# Substitutions in a nanobody designed against a Cytobacillus SLAP domain-containing protein

The starting design was a nanobody (VHH) that sat against a Cytobacillus SLAP domain-containing protein mainly through CDR3.

Target sequence: MHSLVFQEKWASTLSEKDRKEIEGIYSQSVPHLQKGMIGFTSIWQAKNHREDLLISVLIQNTTKEAFVLEHTVVSYLAEDGTQLAQHIFTTNQIHVEPNTSMPWTFIFPGAGDVLERGAGRLVLVD

Starting design: QLQLQESGPGLVKPSETLSLTCTVSGGSVSDSTFQMGWIRQPPGKGLEWIGHISYSTSTKYNPSLENRVTISVDTSKNQFSLKLSSVTAADTAVYYCARPRGIPDVDDAFDVRGQGTLVTVSS

In silico complex, binder last:
């Protein structure tokens, strides 16, 4: 019923090792998905030389509508709930169908120092 | 757990070659999926990537440094190294070895970094 889908750029560039890792994360997450919501399950975190924070997740859509990024506020939170970064995302590159999970990387400009603070989680901001 | 540690001289004279080694533990430089890289942070400035090397010894360097940079790997010691020739005071920086993270549409990401070592270029 629920499926894992890769966009072409992910499918064509992932190593076999990384693809298996993502498939494993997906399989482990499915029994715990809550209905009727958009969830983010962590895959990787990194930064680049421009000091951007790069947060790779599975976008997991259990709603009845496609999920898109149009003026969408996303926060990266520490385990204790402290906001470590926030950004507003708009792109036509994301379309996650109902009952579908898809990997994607959220880029938080200038927030690279956050990587040193340990793992966090993404949330949508109402 | 992958750990990276830089070593080498903290002081280098102008026009000489800066030479650093990164010792890898908790992972293998001979793994076919493994890549290693170098970045630096000059005093008061942001991070600057230098380059990286794959297991197959394929390299990619920052174009602004590529004529002075060599990155190499020693699989018998589980180490990789950086050589930067003809240094000047502008090459004074904290140098870090780092593991690149292959993220689609991102070619300069890293997810693990060493503690860093200050290299001062001074006569």
């Amino acid at each position: 019923m629920h499926s894992l889908v890769f966009q072409e750029k992910w499918a064509s560039t992932l190593s076999e090792k990384d693809r298996k890792e993502i498939e494993g994360i997906y399989s482990q997450s499915v029994p715990h998905l809550q209905k009727g919501m958009i969830g983010f399950t962590s895959i990787w975190q990194a930064k680049n030389h421009r000091e951007d924070l790069l947060i790779s997740v599975l976008i997991q859509n259990t709603t009845k509508e496609a999920f898109v990024l149009e003026h969408t506020v996303v926060s990266y939170l520490a385990e204790d709930g402290t906001q470590l970064a926030q950004h507003i995302f708009t792109t036509n590159q994301i379309h996650v169908e109902p009952n579908t999970s898809m990997p994607w990387t959220f880029i938080f400009p200038g927030a690279g120092d956050v990587l040193e603070r340990g793992a966090g989680r993404l949330v949508l901001v109402d | 757990q992958l750990q990276l540690q830089e070593s080498g001289p903290g002081l280098v004279k102008p026009s000489e070659t800066l030479s650093l080694t990164c010792t890898v533990s908790g992972g293998s430089v001979s793994d076919s999926t493994f890549q290693m890289g170098w970045i630096r942070q000059p005093p008061g400035k942001g991070l600057e990537w230098i380059g990286h090397i794959s297991y197959s010894t394929s390299t990619k360097y920052n174009p602004s440094l590529e004529n002075r940079v060599t990155i190499s790997v020693d699989t018998s010691k589980n180490q990789f190294s950086l050589k930067l020739s003809s240094v000047t005071a502008a090459d004074t920086a904290v140098y870090y070895c780092a593991r690149p993270r292959g993220i689609p549409d991102v070619d300069d990401a890293f997810d693990v970094r060493g503690q860093g070592t200050l290299v001062t270029v001074s006569s």

Numbering is sequential along each chain. In CDR3, Arg101 and Asp105 formed salt bridges with target Asp18 and Lys9, Ile103 and Pro104 lay against largely nonpolar surface, Asp108 hydrogen-bonded to target His49, and Phe110 paired its backbone with that of target Lys47.

Nothing was measured: all structures and binding effects were computed. Each mutant was built on, and compared with, the baseline, meaning the best design so far.

## Thr33 to Ser

Thr33, in CDR1, rested against target Lys17. With serine introduced, the predicted verdict was essentially no change. Ser33 kept the contact, suggesting that the methyl group was dispensable. The baseline stood.

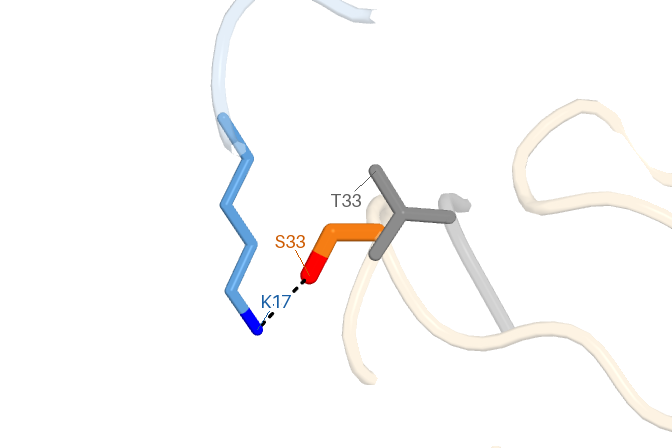
Thr33 to Ser beside target Lys17, with the old side chain gray, the new orange and target residues blue. Each close-up shows one of several predicted models, with close polar atoms joined by dashes; the description keeps to bonds found in a majority of the models.

## Arg101 to Phe, Ile103 to Leu, Asp105 to Phe

Arg101 and Asp105 supplied the CDR3 salt bridges, and Ile103 touched target Trp44, Leu54 and Thr105. Carrying these substitutions, the binder formed a far weaker modelled interaction. No reliable pose emerged, plausibly because phenylalanine cannot replace either ion pair.

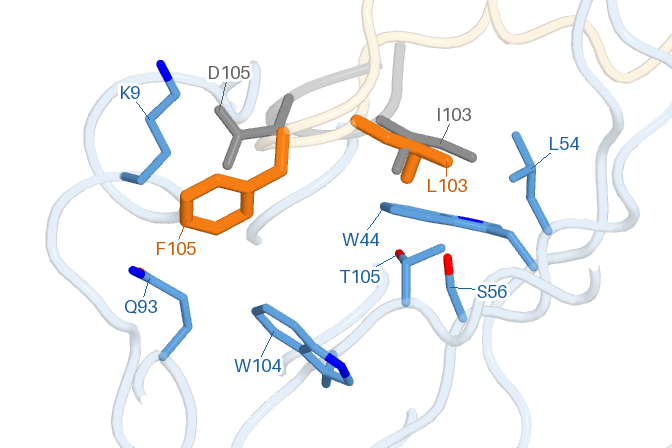
Ile103 to Leu and Asp105 to Phe near target Lys9, Trp44, Leu54 and Thr105.

## Thr57 to Gly

Thr57, in CDR2, had no persistent target contact. The mutant's computed affinity was about that of the baseline. Glycine made no lasting contact either and was not adopted.

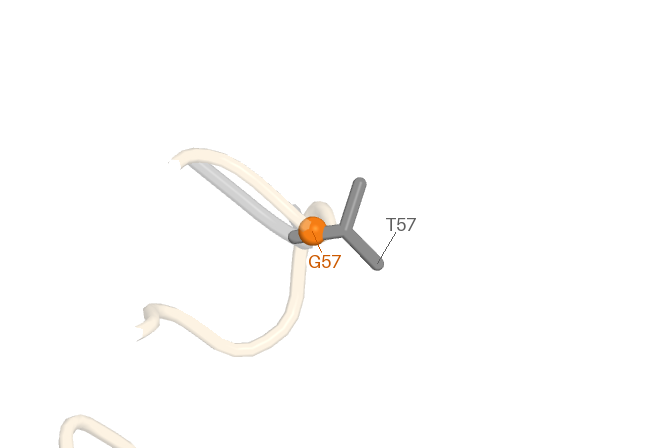
Thr57 to Gly, with no target residue nearby.

## Thr33 to Ser, Ser56 to Arg, Gly102 to Leu

Thr33 touched target Lys17, Ser56 in CDR2 lacked a steady partner, and Gly102 in CDR3 grazed target Asp18 and Trp44. The model expected binding to rise, and this mutant became the baseline.

Ser33 only brushed target Lys17, Arg56 remained unengaged, and Leu102 skimmed target Thr13 and Trp44. Nearby, Pro104 gained packing with target Lys9 and Thr13, and Val106 with target Leu54, while Ile103 lost packing with target Trp44, and Asp105 with target Lys9. CDR3 may have settled more favorably, but no single substitution could be credited.

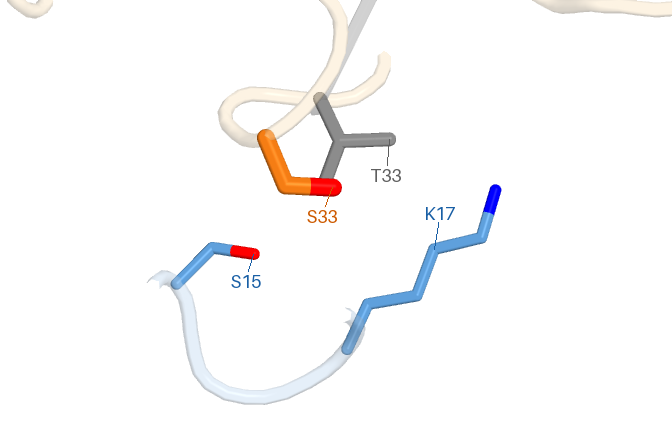
Thr33 to Ser near target Ser15 and Lys17.

## Arg101 to Tyr, Asp108 to His, Asp111 to Thr

Arg101 paired with target Asp18, Asp108 hydrogen-bonded to target His49, and Asp111 touched target Ala46. With these CDR3 substitutions, the binder was predicted to bind far less tightly. It could not be placed with confidence, perhaps because separate polar anchors were altered together.

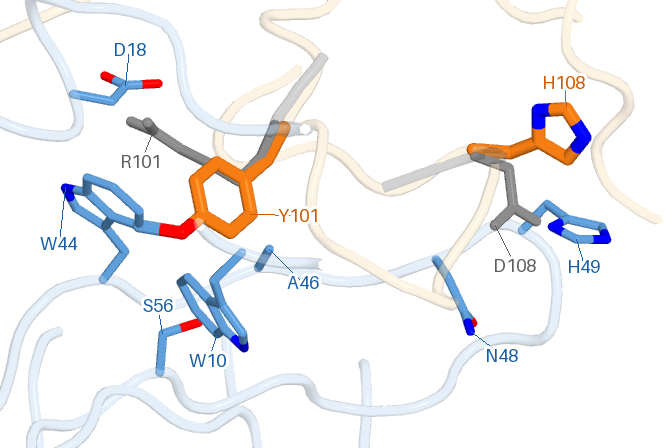
Arg101 to Tyr and Asp108 to His near target Asp18, Trp44 and His49.

## Ile103 to Asn

Ile103 lay against the target's strand residues Leu54 and Thr105. With asparagine introduced, the computed verdict was severe impairment, and the pose was uncertain. A polar amide probably suited this nonpolar patch poorly, since burying it sacrifices hydrogen bonds to water.

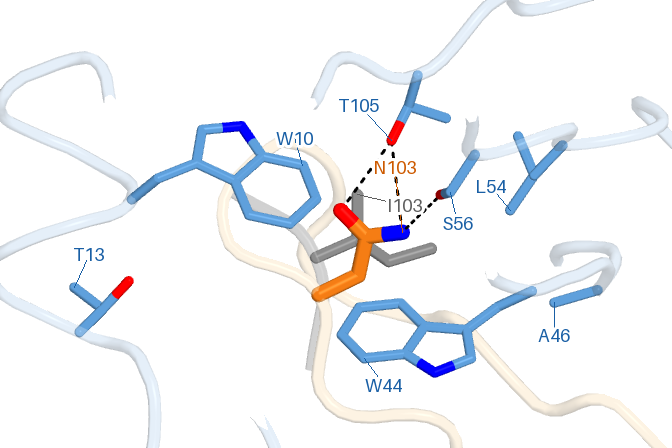
Ile103 to Asn near target Trp44, Leu54 and Thr105.

## Pro104 to Met

Pro104 nestled against the target's helical residues Lys9, Trp10 and Thr13. Carrying methionine, the binder formed a much weaker predicted interaction, without a dependable pose. Proline's compact ring likely both fitted this surface and restrained the loop.

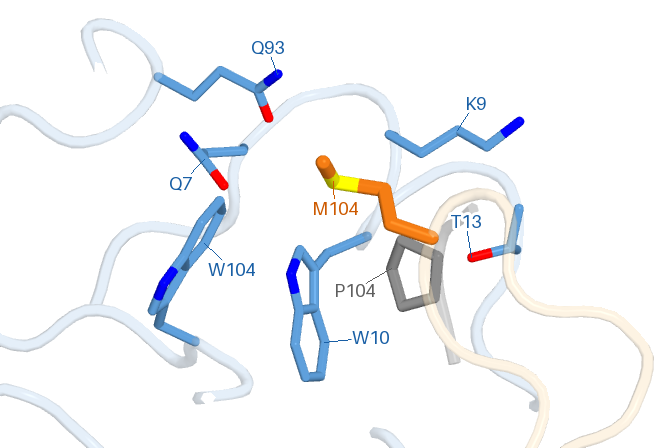
Pro104 to Met near target Lys9, Trp10 and Thr13.

## Arg101 to Met, Pro104 to Ile, Phe110 to Asp

Arg101 bridged to target Asp18, Pro104 met target Trp10, and Phe110 lay along target Lys47. The mutant's modelled affinity was far below the baseline's. Its placement was unresolved, and lost charge, loop rigidity or aromatic packing could each have contributed.

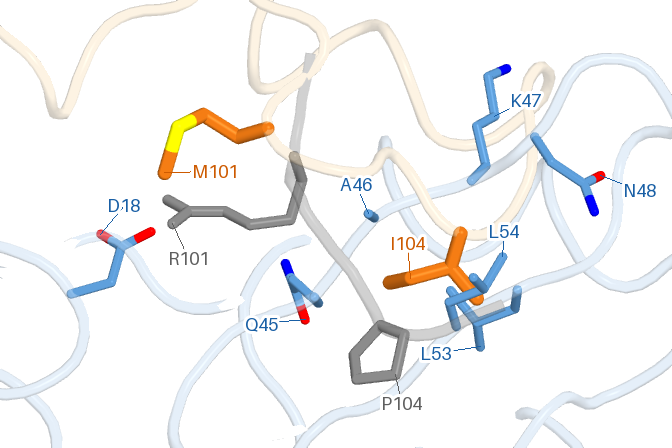
Pro104 to Ile and Arg101 to Met laid onto the baseline pose, with target Asp18, Lys47 and Leu54.

## Ser33 to His, Asp105 to Trp, Asp108 to Thr

Ser33 brushed target Lys17, Asp105 paired with target Lys9, and Asp108 engaged target Asn48 and His49. The model expected binding to hold, so the baseline stayed.

His33 leaned on target Lys17, Trp105 contacted target Lys9, Gln93 and Trp104, and Thr108 kept a hydrogen bond to target His49. New packing may have offset the lost polar contacts.

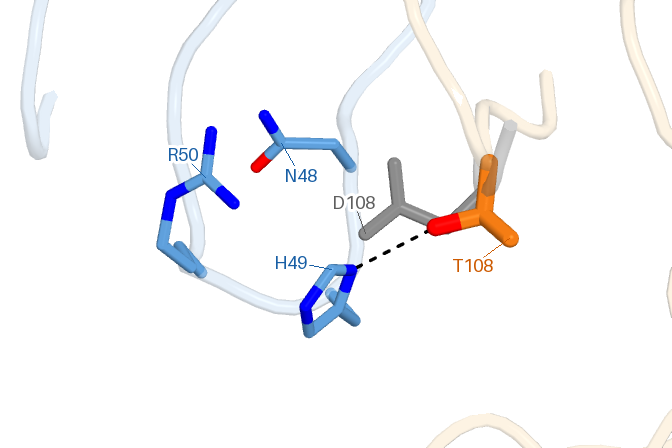
Asp108 to Thr near target Asn48, His49 and Arg50.

## Leu102 to Ser, Ile103 to Leu, Ala109 to Val

Leu102 and Ala109 met the target only lightly, whereas Ile103 rested on target Leu54 and Thr105. With these substitutions, the binder was predicted to bind less tightly.

Ser102 grazed target Thr13, Leu103 shifted to target Trp44, and Val109 met target Leu54. Arg101 lost contact with target Ala46, and Asp108 rearranged its bonds to target His49. The altered shapes may have seated CDR3 less well.

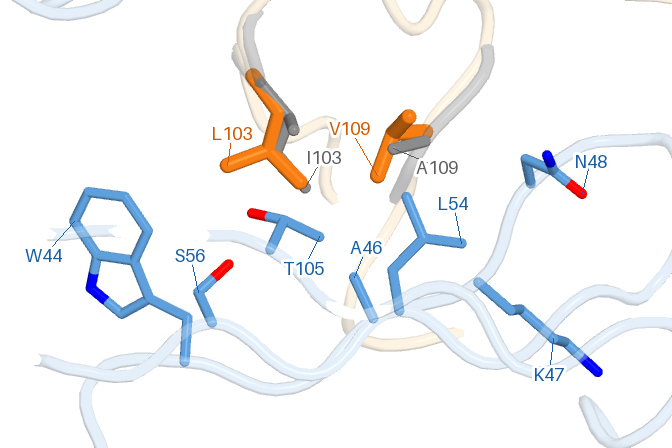
Ile103 to Leu and Ala109 to Val near target Trp44, Leu54 and Thr105.

## Arg101 to Val, Asp105 to Trp, Asp108 to Ile

The original residues made polar contacts with target Asp18, Lys9 and His49, respectively. The predicted verdict on replacing them was a large impairment, with no trustworthy pose. Trp105 had been tolerated in another combination, so suspicion fell on positions 101 and 108, where aliphatic side chains could not hydrogen-bond.

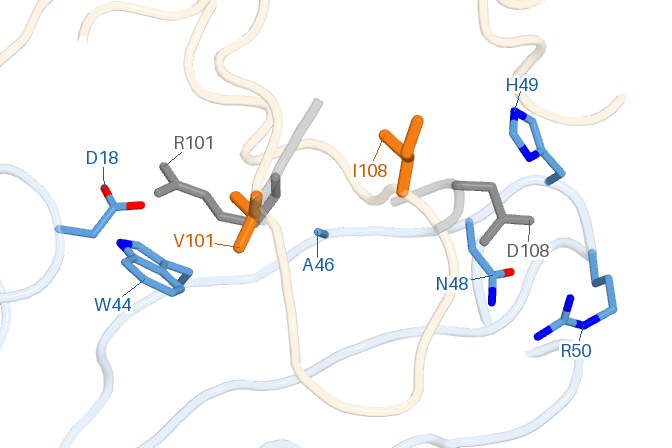
Asp108 to Ile and Arg101 to Val near target Asp18, Asn48 and His49.

## Thr57 to Gly on the updated baseline

Thr57 still had no steady target partner. Carrying glycine, the binder formed a modelled interaction that roughly matched the baseline's. Gly57 stayed unengaged, although Ser33 gained a hydrogen bond to target Lys17. The baseline was retained.

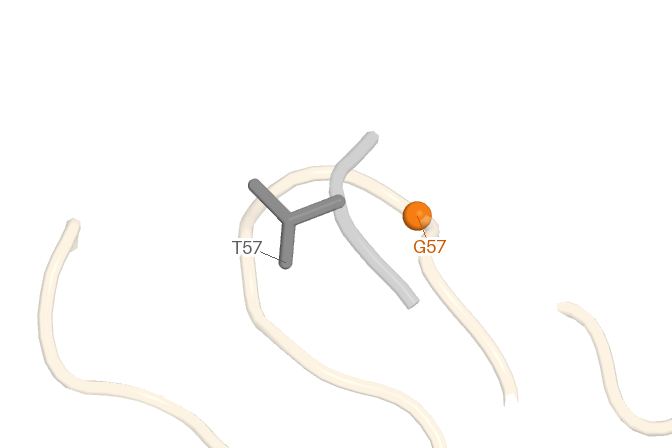
Thr57 to Gly, with no target residue in range.

## Ser30 to Thr

Ser30, in CDR1, made no lasting target contact. The mutant's computed affinity was about the same as the baseline's. Threonine likewise found no partner and was not carried forward.

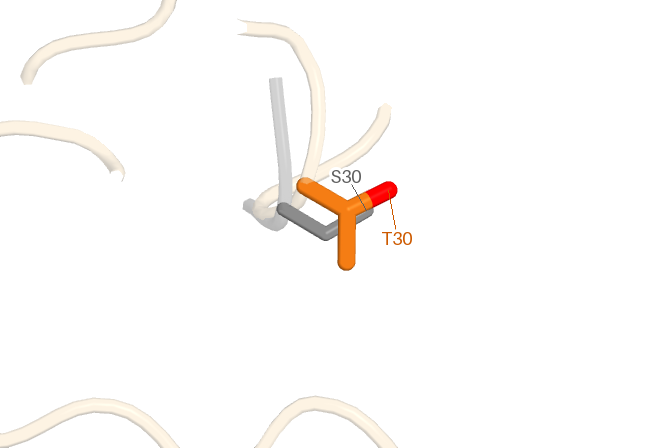
Ser30 to Thr, with the old binder laid onto the new pose and no target residue nearby.

## Ile103 to Leu, Pro104 to Gly, Ala109 to Val

Ile103 and Pro104 touched the target's strand and helical surfaces, respectively, while Ala109 skimmed its strands. The model expected binding to fall sharply and gave no reliable pose. Leu103 and Val109 had earlier accompanied a smaller loss, suggesting that flexible glycine at position 104 added to the damage.

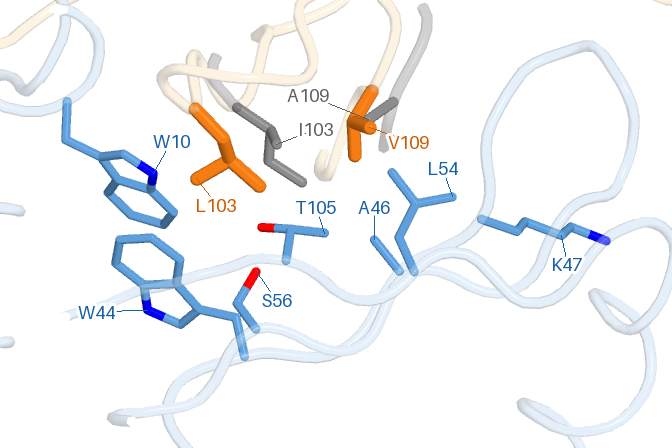
Ile103 to Leu and Ala109 to Val near target Trp10, Trp44 and Leu54.

## Pro100 to Phe

Pro100, near the start of CDR3, had no persistent target contact. With phenylalanine, the binder was predicted to bind far more tightly, and this mutant became the baseline.

Phe100 itself did not engage the target. However, Asp31 gained a salt bridge with target Lys17, Ser33 a hydrogen bond to target Asp18, and Leu102 packing with target Thr13. Arg101 lost packing with target Ala46, and Ile103 with target Leu54. The benefit was probably indirect, arising from repositioned CDR1 and CDR3 loops.

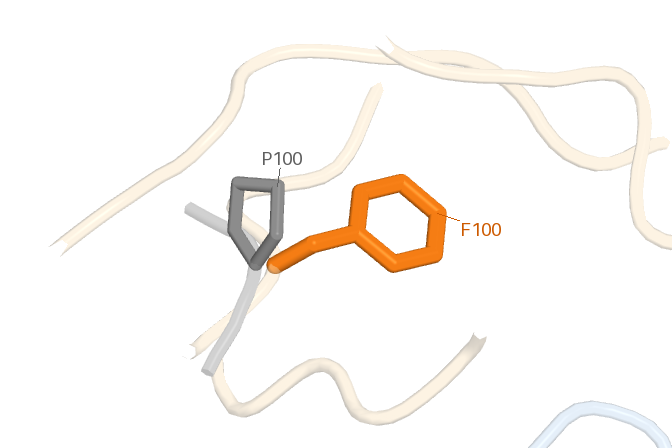
Pro100 to Phe, with no target residue close enough to draw.

## Ser32 to Tyr, Ser33 to Arg, Phe100 to Met

Ser32 grazed target Ser15 and Lys17, Ser33 hydrogen-bonded to target Asp18, and Phe100 lacked steady contact. With these substitutions introduced, the computed verdict was severe impairment.

Tyr32 only brushed target Lys17, and neither Arg33 nor Met100 engaged the target. The CDR1 hydrogen bond and salt bridge both disappeared, possibly through crowding by larger side chains or lost support from Phe100.

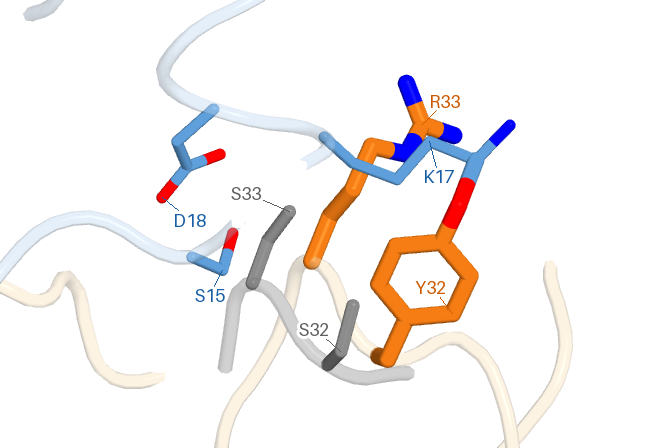
Ser33 to Arg and Ser32 to Tyr near target Ser15, Lys17 and Asp18.

## Arg101 to Val

Arg101 paired with target Asp18 and lay against target Trp44. Carrying valine, the binder formed a far weaker predicted interaction. Val101 still touched target Trp44, but the salt bridge vanished, as did Ser33's hydrogen bond to target Asp18. This single substitution suggested that arginine's reach and charge mattered beyond its packing.

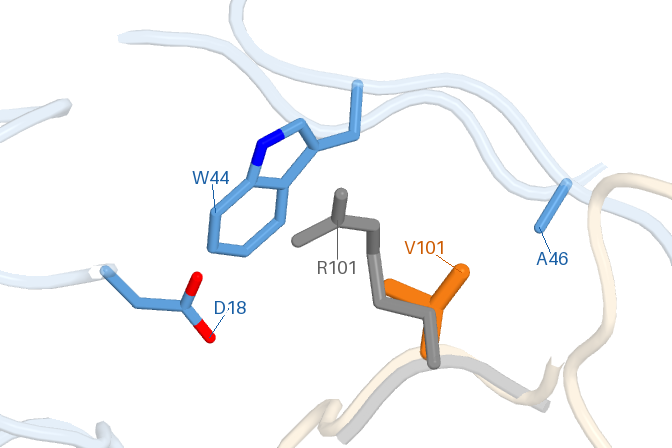
Arg101 to Val near target Asp18, Trp44 and Ala46.

## Met36 to Trp

Met36, in CDR1, made no steady target contact. The mutant's modelled affinity was about level with the baseline's. Trp36 also stayed out of the interface, and Leu102 lost packing with target Thr13 at no evident cost. The substitution was not kept.

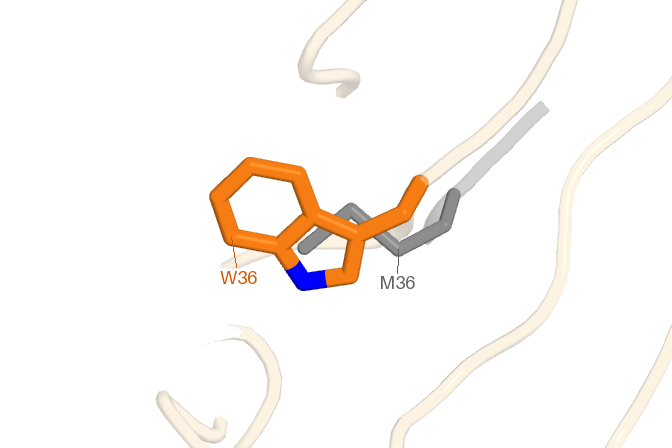
Met36 to Trp, with no target residue nearby.

## Final design and target preferences

The best design combined Thr33 to Ser, Ser56 to Arg, Pro100 to Phe and Gly102 to Leu. It had a confidently modelled interface and was predicted to bind far better than the start.

Final design: QLQLQESGPGLVKPSETLSLTCTVSGGSVSDSSFQMGWIRQPPGKGLEWIGHISYRTSTKYNPSLENRVTISVDTSKNQFSLKLSSVTAADTAVYYCARFRLIPDVDDAFDVRGQGTLVTVSS

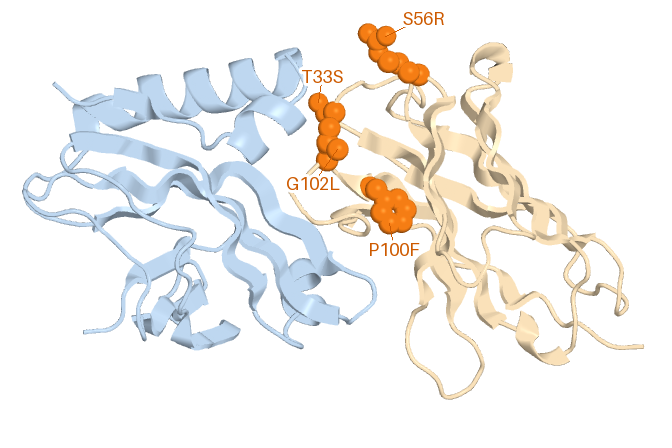
The final complex, with the target pale blue, the binder pale orange and side chains differing from the start as orange spheres.

The predictions favored a CDR3 with a long, positive arginine at 101 for target Asp18, a nonpolar isoleucine at 103 against the target's strands, and a rigid proline at 104 beside target Trp10. They preferred phenylalanine to proline at 100, apparently for loop positioning, which accompanied polar contacts from Asp31 and Ser33 to target Lys17 and Asp18.

Binder positions 105 and 108 seemed more permissive, accepting tryptophan and threonine in a mutant that kept a hydrogen bond to target His49. Phe110 paired with the backbone of target Lys47 but was never varied alone, and the substitutions at 30, 36 and 57 mattered little. The predictions argued against removing the charge at 101, placing a polar group at 103, replacing Pro104 and, less certainly, adding bulk at 32 and 33 together.